# A minibinder against glucose-6-phosphate isomerase from Erysipelotrichaceae

The surface that the binder covers on this glucose-6-phosphate isomerase consists of an exposed strand edge, neighbouring loops and a helix near the end of the chain, with hydrophobic patches set among acidic side chains. The 77-residue starting design pairs its first strand with that edge and lays a helix alongside.

Target sequence: MKQAEHKIPVTKAQLHQHWQQRMEGDNLTNKIVRIKDADYFDTTDPNLDPEQIIYEVTLKESSPETGHLHWGHIILNPGKINDEYFMTRGHYHVNDHTEEYILCMGGYGFLMYLDKDGNCWCEEMEEGSLHHIPAGVGRRIINLDDQPLHLSFCVPADSGTQEFDFEGGVFPCRIFDDNGEPAIRVDLPPVNDGEDESAAEIEALLKM

Starting design: MRRRRRRRRNYIVEIRRRRIGGRRMFIVQIRRVRSGSDPPFPSSSDDEIERVLDEEEARELLRRLVLLYLRFVRRRR

The two are predicted to dock like this:
């Protein structure tokens, strides 16, 4: 009884994404965000280590042509700054017709969505959760656990990244630790008394 | 680049989930923090508002706050 020989070339995969590990392969790019890089947090506390890593992204890129894909892996570390959980900066796609899938491969956190109609909501991220991010929707990831949050994603290569414009502000919805429970905080931009009707609008909205 | 911070106000809105009587409710607390104030000493009652909302009400309030924030950011560009 004879085994059939292979009649076609067979090789190993060029990239490996093992469970809860860094992405492996050639020609990867890596982005690291440390506390010193995180202009979306208040990092003035002198006890903070400016070199501490908040998160890192490893990416296998293709040329930005229609039909091409990027694959990426995010490791979002556990931690807090002023009771606020470590989180990604937040962004949306330049190409607002592109969607994304993200798979959580370990840890626990929130995937926070923000659409242009002002709706803000979260999905729980846990090992094995699979998240569809619709086109045109902003996203931010928050680590609620004491272990790293590991995420793999696939996105069209022509999607592009547009970070939220944070002149004087940040992604509006933030998550902080309230006695062991996550709570949403909205820090509205500073307003001058008498120069900006926004202060009156805020107070009128909240008194209804 | 050096700014005077007198007479500016920061608004902080916090939304906390609690179970009240077996129902999921949302405690919304709004604080007014005066710009340039280093010590956040206990505010007077007129600097703090608290509401208890159901989920639909809390989502709508959050949406309105986000829209207000986004309008504010747009005006500054």
């Amino acid at each position: 009884m004879k085994q059939a020989e292979h009649k076609i070339p067979v090789t190993k995969a060029q990239l490996h994404q093992h469970w809860q590990q860094r992405m492996e392969g050639d020609n990867l790019t890596n982005k690291i965000v440390r506390i010193k890089d995180a202009d979306y947090f208040d990092t003035t506390d002198p006890n903070l280590d400016p070199e501490q890593i908040i998160y890192e992204v490893t990416l296998k890129e293709s040329s930005p042509e229609t039909g091409h894909l990027h694959w990426g892996h995010i490791i979002l570390n556990p931690g807090k700054i002023n009771d606020e959980y470590f989180m990604t900066r937040g962004h949306y796609h330049v190409n607002d017709h592109t969607e994304e899938y993200i798979l959580c491969m370990g840890g626990y956190g929130f995937l926070m969505y923000l659409d242009k109609d002002g709706n803000c909501w979260c999905e729980e991220m846990e090992e094995g959760s699979l998240h569809h991010i619709p086109a045109g929707v902003g996203r931010r990831i928050i680590n609620l656990d004491d272990q790293p949050l590991h995420l793999s994603f696939c996105v069209p290569a022509d999607s592009g990244t547009q970070e939220f414009d944070f002149e004087g502000g940040v992604f509006p919805c933030r998550i902080f630790d309230d006695n062991g429970e996550p709570a949403i905080r909205v820090d509205l931009p500073p307003v001058n008394d008498g120069e900006d009707e926004s202060a009156a609008e805020i107070e009128a909205l909240l008194k209804m | 680049m050096r700014r005077r911070r007198r007479r500016r106000r920061n608004y902080i809105v916090e939304i906390r989930r609690r179970r009240i009587g077996g129902r999921r409710m949302f405690i919304v607390q709004i604080r007014r923090v005066r710009s340039g104030s280093d010590p956040p000493f206990p505010s007077s009652s007129d600097d703090e508002i608290e509401r208890v909302l159901d989920e639909e009400e809390a989502r709508e309030l959050l949406r309105r706050l986000v829209l207000l924030y986004l309008r504010f950011v747009r005006r500054r560009r």

Every structure and binding effect described here is a computational prediction, not a measurement. Each round makes one or more swaps in the reference, the best design so far.

## Round 1: glutamine in place of Arg7, glutamate in place of Val13, alanine in place of Glu14

These swaps are predicted to weaken binding, and the starting design remains the reference. There, binder Arg7 and Val13 make backbone hydrogen bonds with the target's Asp193 and Val186, and Glu14 rests on its Phe176 and Arg185. The variant cannot be placed reliably, so its contacts are unknown. Replacing a strand-favouring valine with a charged residue may unsettle the pairing, but that swap is not tested alone.

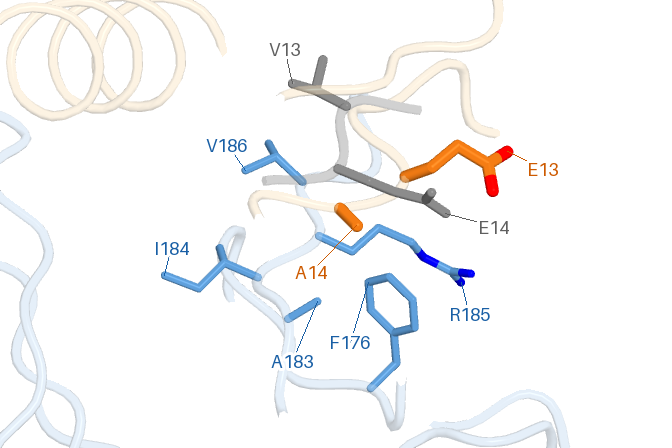
Glutamate in place of Val13 and alanine in place of Glu14, overlaid on the earlier pose near target Phe176, Arg185 and Val186, with old side chains gray, new ones orange and target residues blue. In every panel, a dashed line is a polar contact in that particular model; the text follows the consensus of the predictions, so the two can differ.

## Round 2: tyrosine in place of Leu70

According to the structural model, this swap increases binding, and the variant becomes the reference. Leu70, on the binder's helix, has no lasting contact with the target. Tyrosine reaches the target's Pro172 and hydrogen bonds to its Val170 backbone. An aromatic ring with a polar tip plausibly suits a loop that offers both proline and exposed backbone. Elsewhere, binder Arg75 gains a salt bridge to target Glu201, while binder Arg9 loses its bridge to target Glu203.

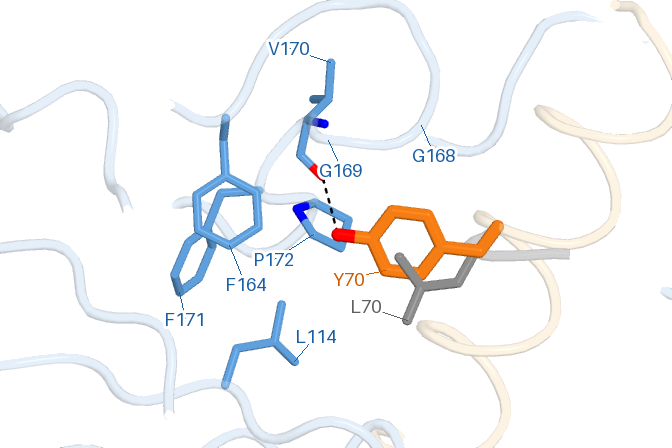
Tyrosine in place of Leu70, beside target Val170 and Pro172.

## Round 3: threonine in place of Glu14, arginine in place of Pro40

The predicted effect of this pair is to improve binding, and both swaps carry forward. Binder Glu14 forms a salt bridge with the target's Arg185, whereas threonine only grazes Ile184 and Arg185. The new loop arginine brushes the target's Asp42 and Thr44, where proline has no regular contact. Binder Leu70's replacement, Tyr70, loses its hydrogen bond. These contacts do not explain the gain, though threonine's preference for strands may contribute.

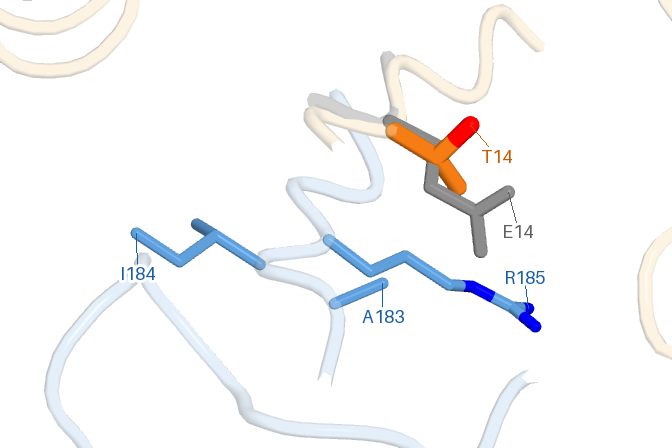
Threonine in place of Glu14, beside target Ala183, Ile184 and Arg185.

## Round 4: asparagine in place of Arg7

Grafting this swap onto the reference leaves its modelled grip about the same, so it is not kept. Asparagine preserves the backbone hydrogen bond to the target's Asp193 but gives up arginine's salt bridge. That charge pair seems to add little, perhaps because it lies on a flexible binder loop.

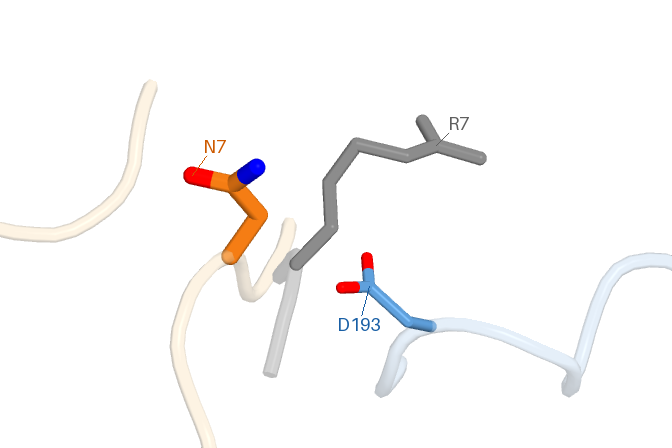
Asparagine in place of Arg7, beside target Asp193.

## Round 5: tyrosine in place of Arg4, serine in place of Arg59

With these swaps, the binder's predicted hold is essentially unchanged, and the reference stands. Binder position 4 has no persistent target contact with either side chain. On the binder's helix, Arg59 skims the target's Trp121, and serine loses that touch. Both positions appear peripheral.

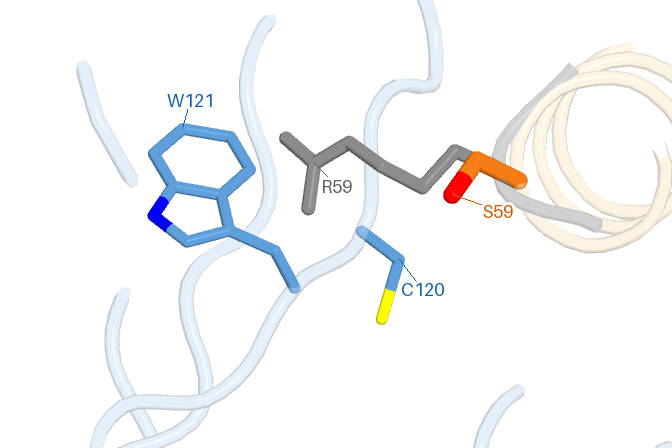
Serine in place of Arg59, with target Cys120 and Trp121.

## Round 6: lysine in place of Arg40, leucine in place of Phe72

This variant is predicted to be the stronger binder and becomes the reference. Lysine forms a salt bridge with the target's Asp42, which arginine only brushes. On the binder's helix, leucine keeps phenylalanine's contacts with the target's Pro189, Val191 and Ser198 and trades Pro190 for Leu188. Binder Tyr70 also regains its hydrogen bond to the target's Val170 backbone. The charge pair, a better hydrophobic fit or both could account for the gain.

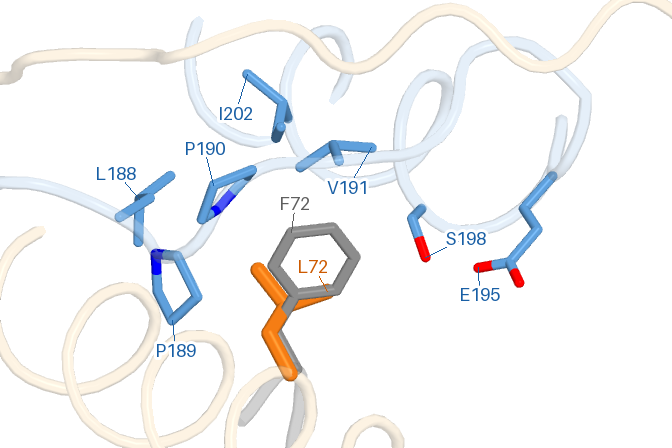
Leucine in place of Phe72, among target Leu188, Pro189, Val191 and Ser198.

## Round 7: lysine in place of Arg7, phenylalanine in place of Tyr69

These swaps have no clear effect on predicted binding and are dropped. Lysine keeps the backbone bond to the target's Asp193. Like the binder's Tyr69, phenylalanine sits against the target's Pro172, Leu188 and Pro189, and it also touches Val170 and Asp187. The ring probably matters more here than the hydroxyl.

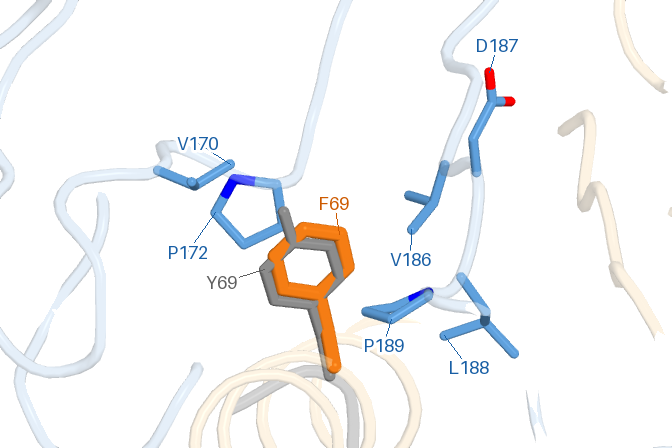
Phenylalanine in place of Tyr69, against target Pro172, Leu188 and Pro189.

## Round 8: histidine in place of Tyr70

According to the model, this swap leaves binding about where it is, and the reference keeps Tyr70. Tyrosine covers the target's Leu114, Gly168, Val170 and Pro172. Histidine's smaller ring rests only on Val170, but it hydrogen bonds to the backbone of both Gly169 and Val170, which may offset the lost packing.

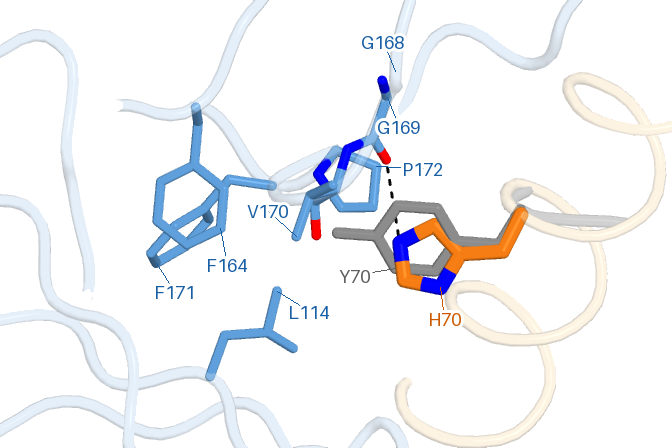
Histidine in place of Tyr70, beside target Gly169, Val170 and Pro172.

## Round 9: glycine in place of Tyr70, serine in place of Val73

This pair does essentially nothing to computed binding and is not kept. Glycine gives up tyrosine's packing and hydrogen bond and merely grazes the target's Glu167. Serine, like valine, only brushes the target's Gly168 and Pro189. Binder Leu68 gains contact with target Leu188, but the contacts do not readily explain why losing the ring costs so little.

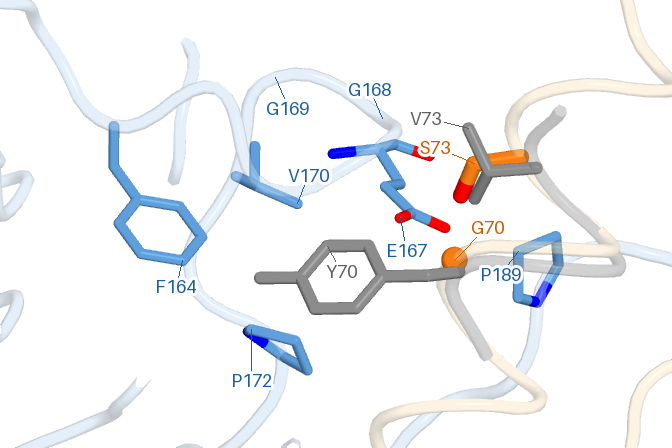
Glycine in place of Tyr70 and serine in place of Val73, near target Glu167, Gly168 and Pro189.

## Round 10: histidine in place of Arg7

Putting this swap into the reference leaves its predicted grip much the same, so Arg7 stays. Histidine no longer rests against the target's Asp193 but keeps the backbone bond, which needs no particular side chain. Next door, binder Arg8 gains a hydrogen bond to target Asn192.

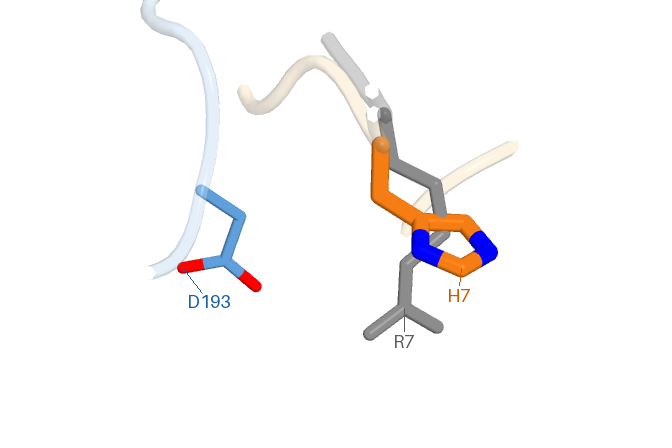
Histidine in place of Arg7, beside target Asp193.

## Round 11: glutamate in place of Leu67, phenylalanine in place of Arg77

With this pair, the modelled hold is about the same, and the reference stands. Binder Leu67 lies on the target's Gly118, whereas glutamate only skims Asp117. At the binder's tail, arginine hardly reaches the target's Glu167, while phenylalanine settles into a patch including Tyr92, Leu114 and Phe164. A gain at the tail may cancel a loss on the helix, or neither may matter much.

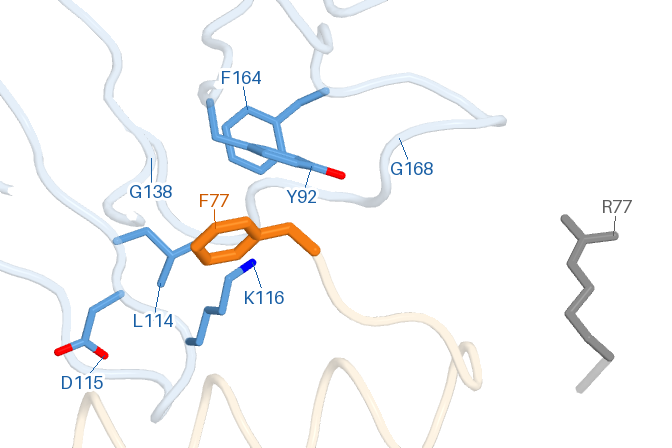
Phenylalanine in place of Arg77, near target Tyr92, Leu114 and Phe164, with the old binder overlaid on the new pose.

## Round 12: phenylalanine in place of Leu67, valine in place of Tyr70

This variant is predicted to be by far the weaker binder and is discarded. Phenylalanine loses leucine's contact with the target's Gly118 and finds no stable replacement. Valine touches the target's Phe166 but lacks tyrosine's packing and hydrogen bond. Since glycine at binder position 70 is tolerated in round 9, the missing ring is unlikely to be the whole cause. A bulky side chain at 67, or a branched valine ill suited to a helix, may disturb the fit.

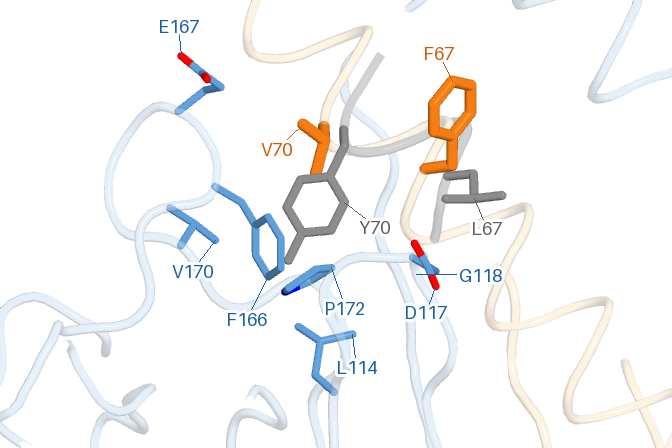
Phenylalanine in place of Leu67 and valine in place of Tyr70, near target Gly118, Phe166 and Val170.

## Round 13: leucine in place of Arg7, leucine in place of Arg63

These swaps weaken predicted binding and are dropped. Leu7 keeps the backbone bond to the target's Asp193. Leu63 still lies on the target's Gly118 and Asn119 but cannot make arginine's hydrogen bond to the Asp117 backbone. The salt bridge from binder Lys40 to target Asp42 also disappears. The lost polar contacts are a plausible cause, though either swap could be responsible.

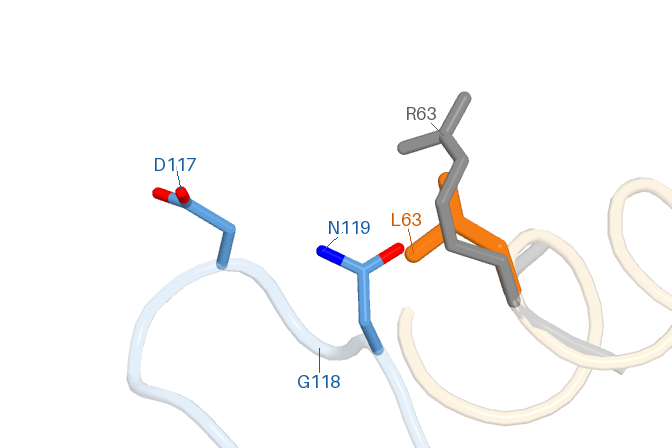
Leucine in place of Arg63, beside target Asp117, Gly118 and Asn119.

## Round 14: glutamate in place of Arg8, alanine in place of Arg76

According to the model, this pair leaves binding largely unaffected, and the reference stands. Both binder arginines lean on the target's Pro190. Glutamate keeps that contact despite its opposite charge, while alanine loses it. Neither positive charge appears essential.

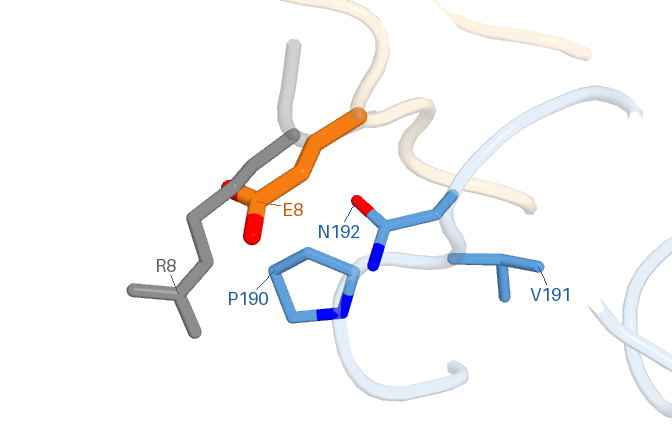
Glutamate in place of Arg8, beside target Pro190, Val191 and Asn192.

## Round 15: leucine in place of Arg7, histidine in place of Tyr11, phenylalanine in place of Leu62

The predicted effect of these swaps is to reduce binding, so none is kept. Positions 7 and 11 of the binder retain their backbone bonds, although histidine loses tyrosine's contact with the target's Val191. Leu62 fits among the target's Cys120, Cys173 and Ile184, whereas phenylalanine touches only Cys173, and neighbouring binder Arg63 comes away from target Gly118 and Asn119. The ring may be too large for this spot, but its effect is not isolated.

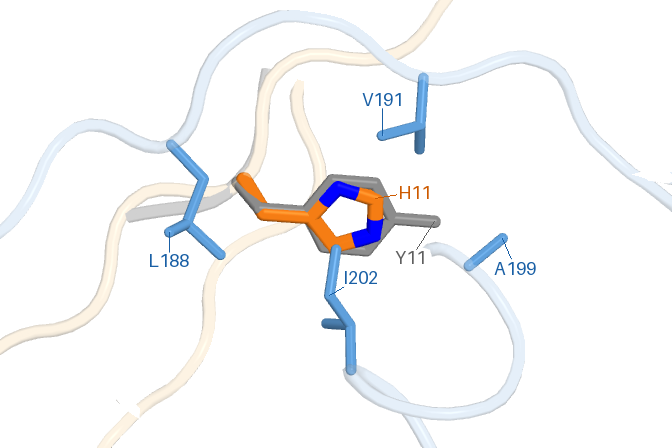
Histidine in place of Tyr11, near target Leu188, Val191 and Ile202.

## Round 16: glutamate in place of Arg7, histidine in place of Tyr70

Grafting this pair onto the reference leaves its computed grip about the same, and the reference stands. Glutamate keeps the backbone bond to the target's Asp193, though it brings like charges close together. Histidine retains the hydrogen bond to the target's Val170 backbone without tyrosine's packing. Both binder positions again seem forgiving.

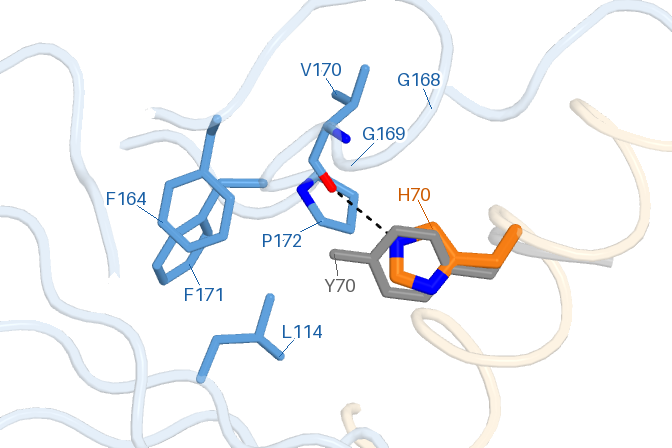
Histidine in place of Tyr70, near target Val170 and Pro172.

## Round 17: histidine in place of Tyr11, proline in place of Ser35, alanine in place of Leu61

With these swaps, the predicted hold tightens, and the variant becomes the reference. Histidine keeps tyrosine's contacts with the target's Leu188 and Ile202, leaves Val191, and now rests on Glu197 and hydrogen bonds to its backbone. Alanine sits against the target's Met208, which leucine only grazes. Binder position 35 makes no lasting contact before or after.

The pose also shifts. Binder Asn10 gains a backbone bond to target Leu188, while binder Arg7 and Arg9 lose theirs to target Asp193 and Val191. Histidine at 11 also appears in the variant predicted to be weaker in round 15, so the benefit may depend on this combination and its altered fit.

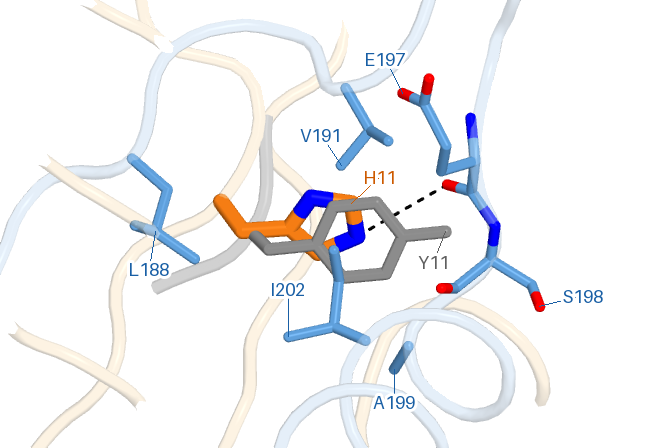
Histidine in place of Tyr11, among target Leu188, Glu197 and Ile202.

## The resulting design

The round 17 variant is the best overall, with a confidently modelled interface and far better predicted binding than the start. It carries His11, Thr14, Pro35, Lys40, Ala61, Tyr70 and Leu72.

Final sequence: MRRRRRRRRNHIVTIRRRRIGGRRMFIVQIRRVRPGSDPKFPSSSDDEIERVLDEEEAREALRRLVLLYYRLVRRRR

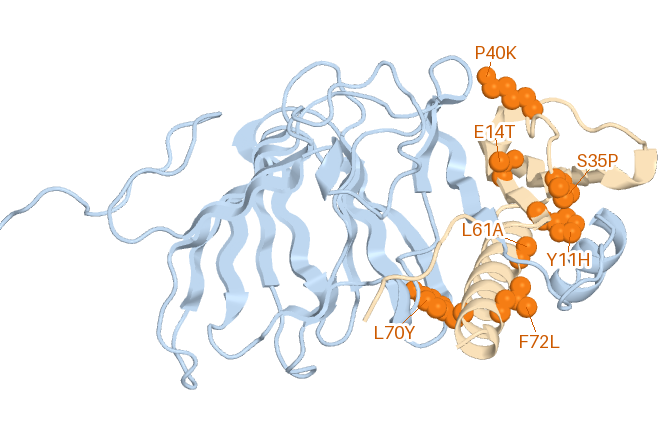
The whole final complex, with the target pale blue, the binder pale orange and side chains that differ from the start as orange spheres.

## What this target wants from a binder

The predictions favor a strand that pairs with the target's edge, through binder Asn10, His11, Val13 and Ile15 against target Leu188, Val186 and Ile184. Strand-friendly side chains such as Val13 and Thr14 appear to suit it. Binder Arg16 and Arg18 meet target Asp178, and binder Arg51 meets target Glu203, though these positions are never varied.

On the binder's helix, the predictions favor leucines at 62, 65, 68 and 72 against the hydrophobic surface, an aromatic ring at 69, and arginine at 63 beside the target's Gly118 and Asn119. At 70, tyrosine improves on leucine and histidine serves about as well, both bonding to the target's Val170 backbone, although a variant with glycine also holds up. Binder position 7 accepts varied polar or charged side chains.

The combinations to avoid are those predicted to bind more weakly: glutamate at 13 with glutamine at 7 and alanine at 14, leucine at 7 with leucine at 63, leucine at 7 with histidine at 11 and phenylalanine at 62, and above all phenylalanine at 67 with valine at 70.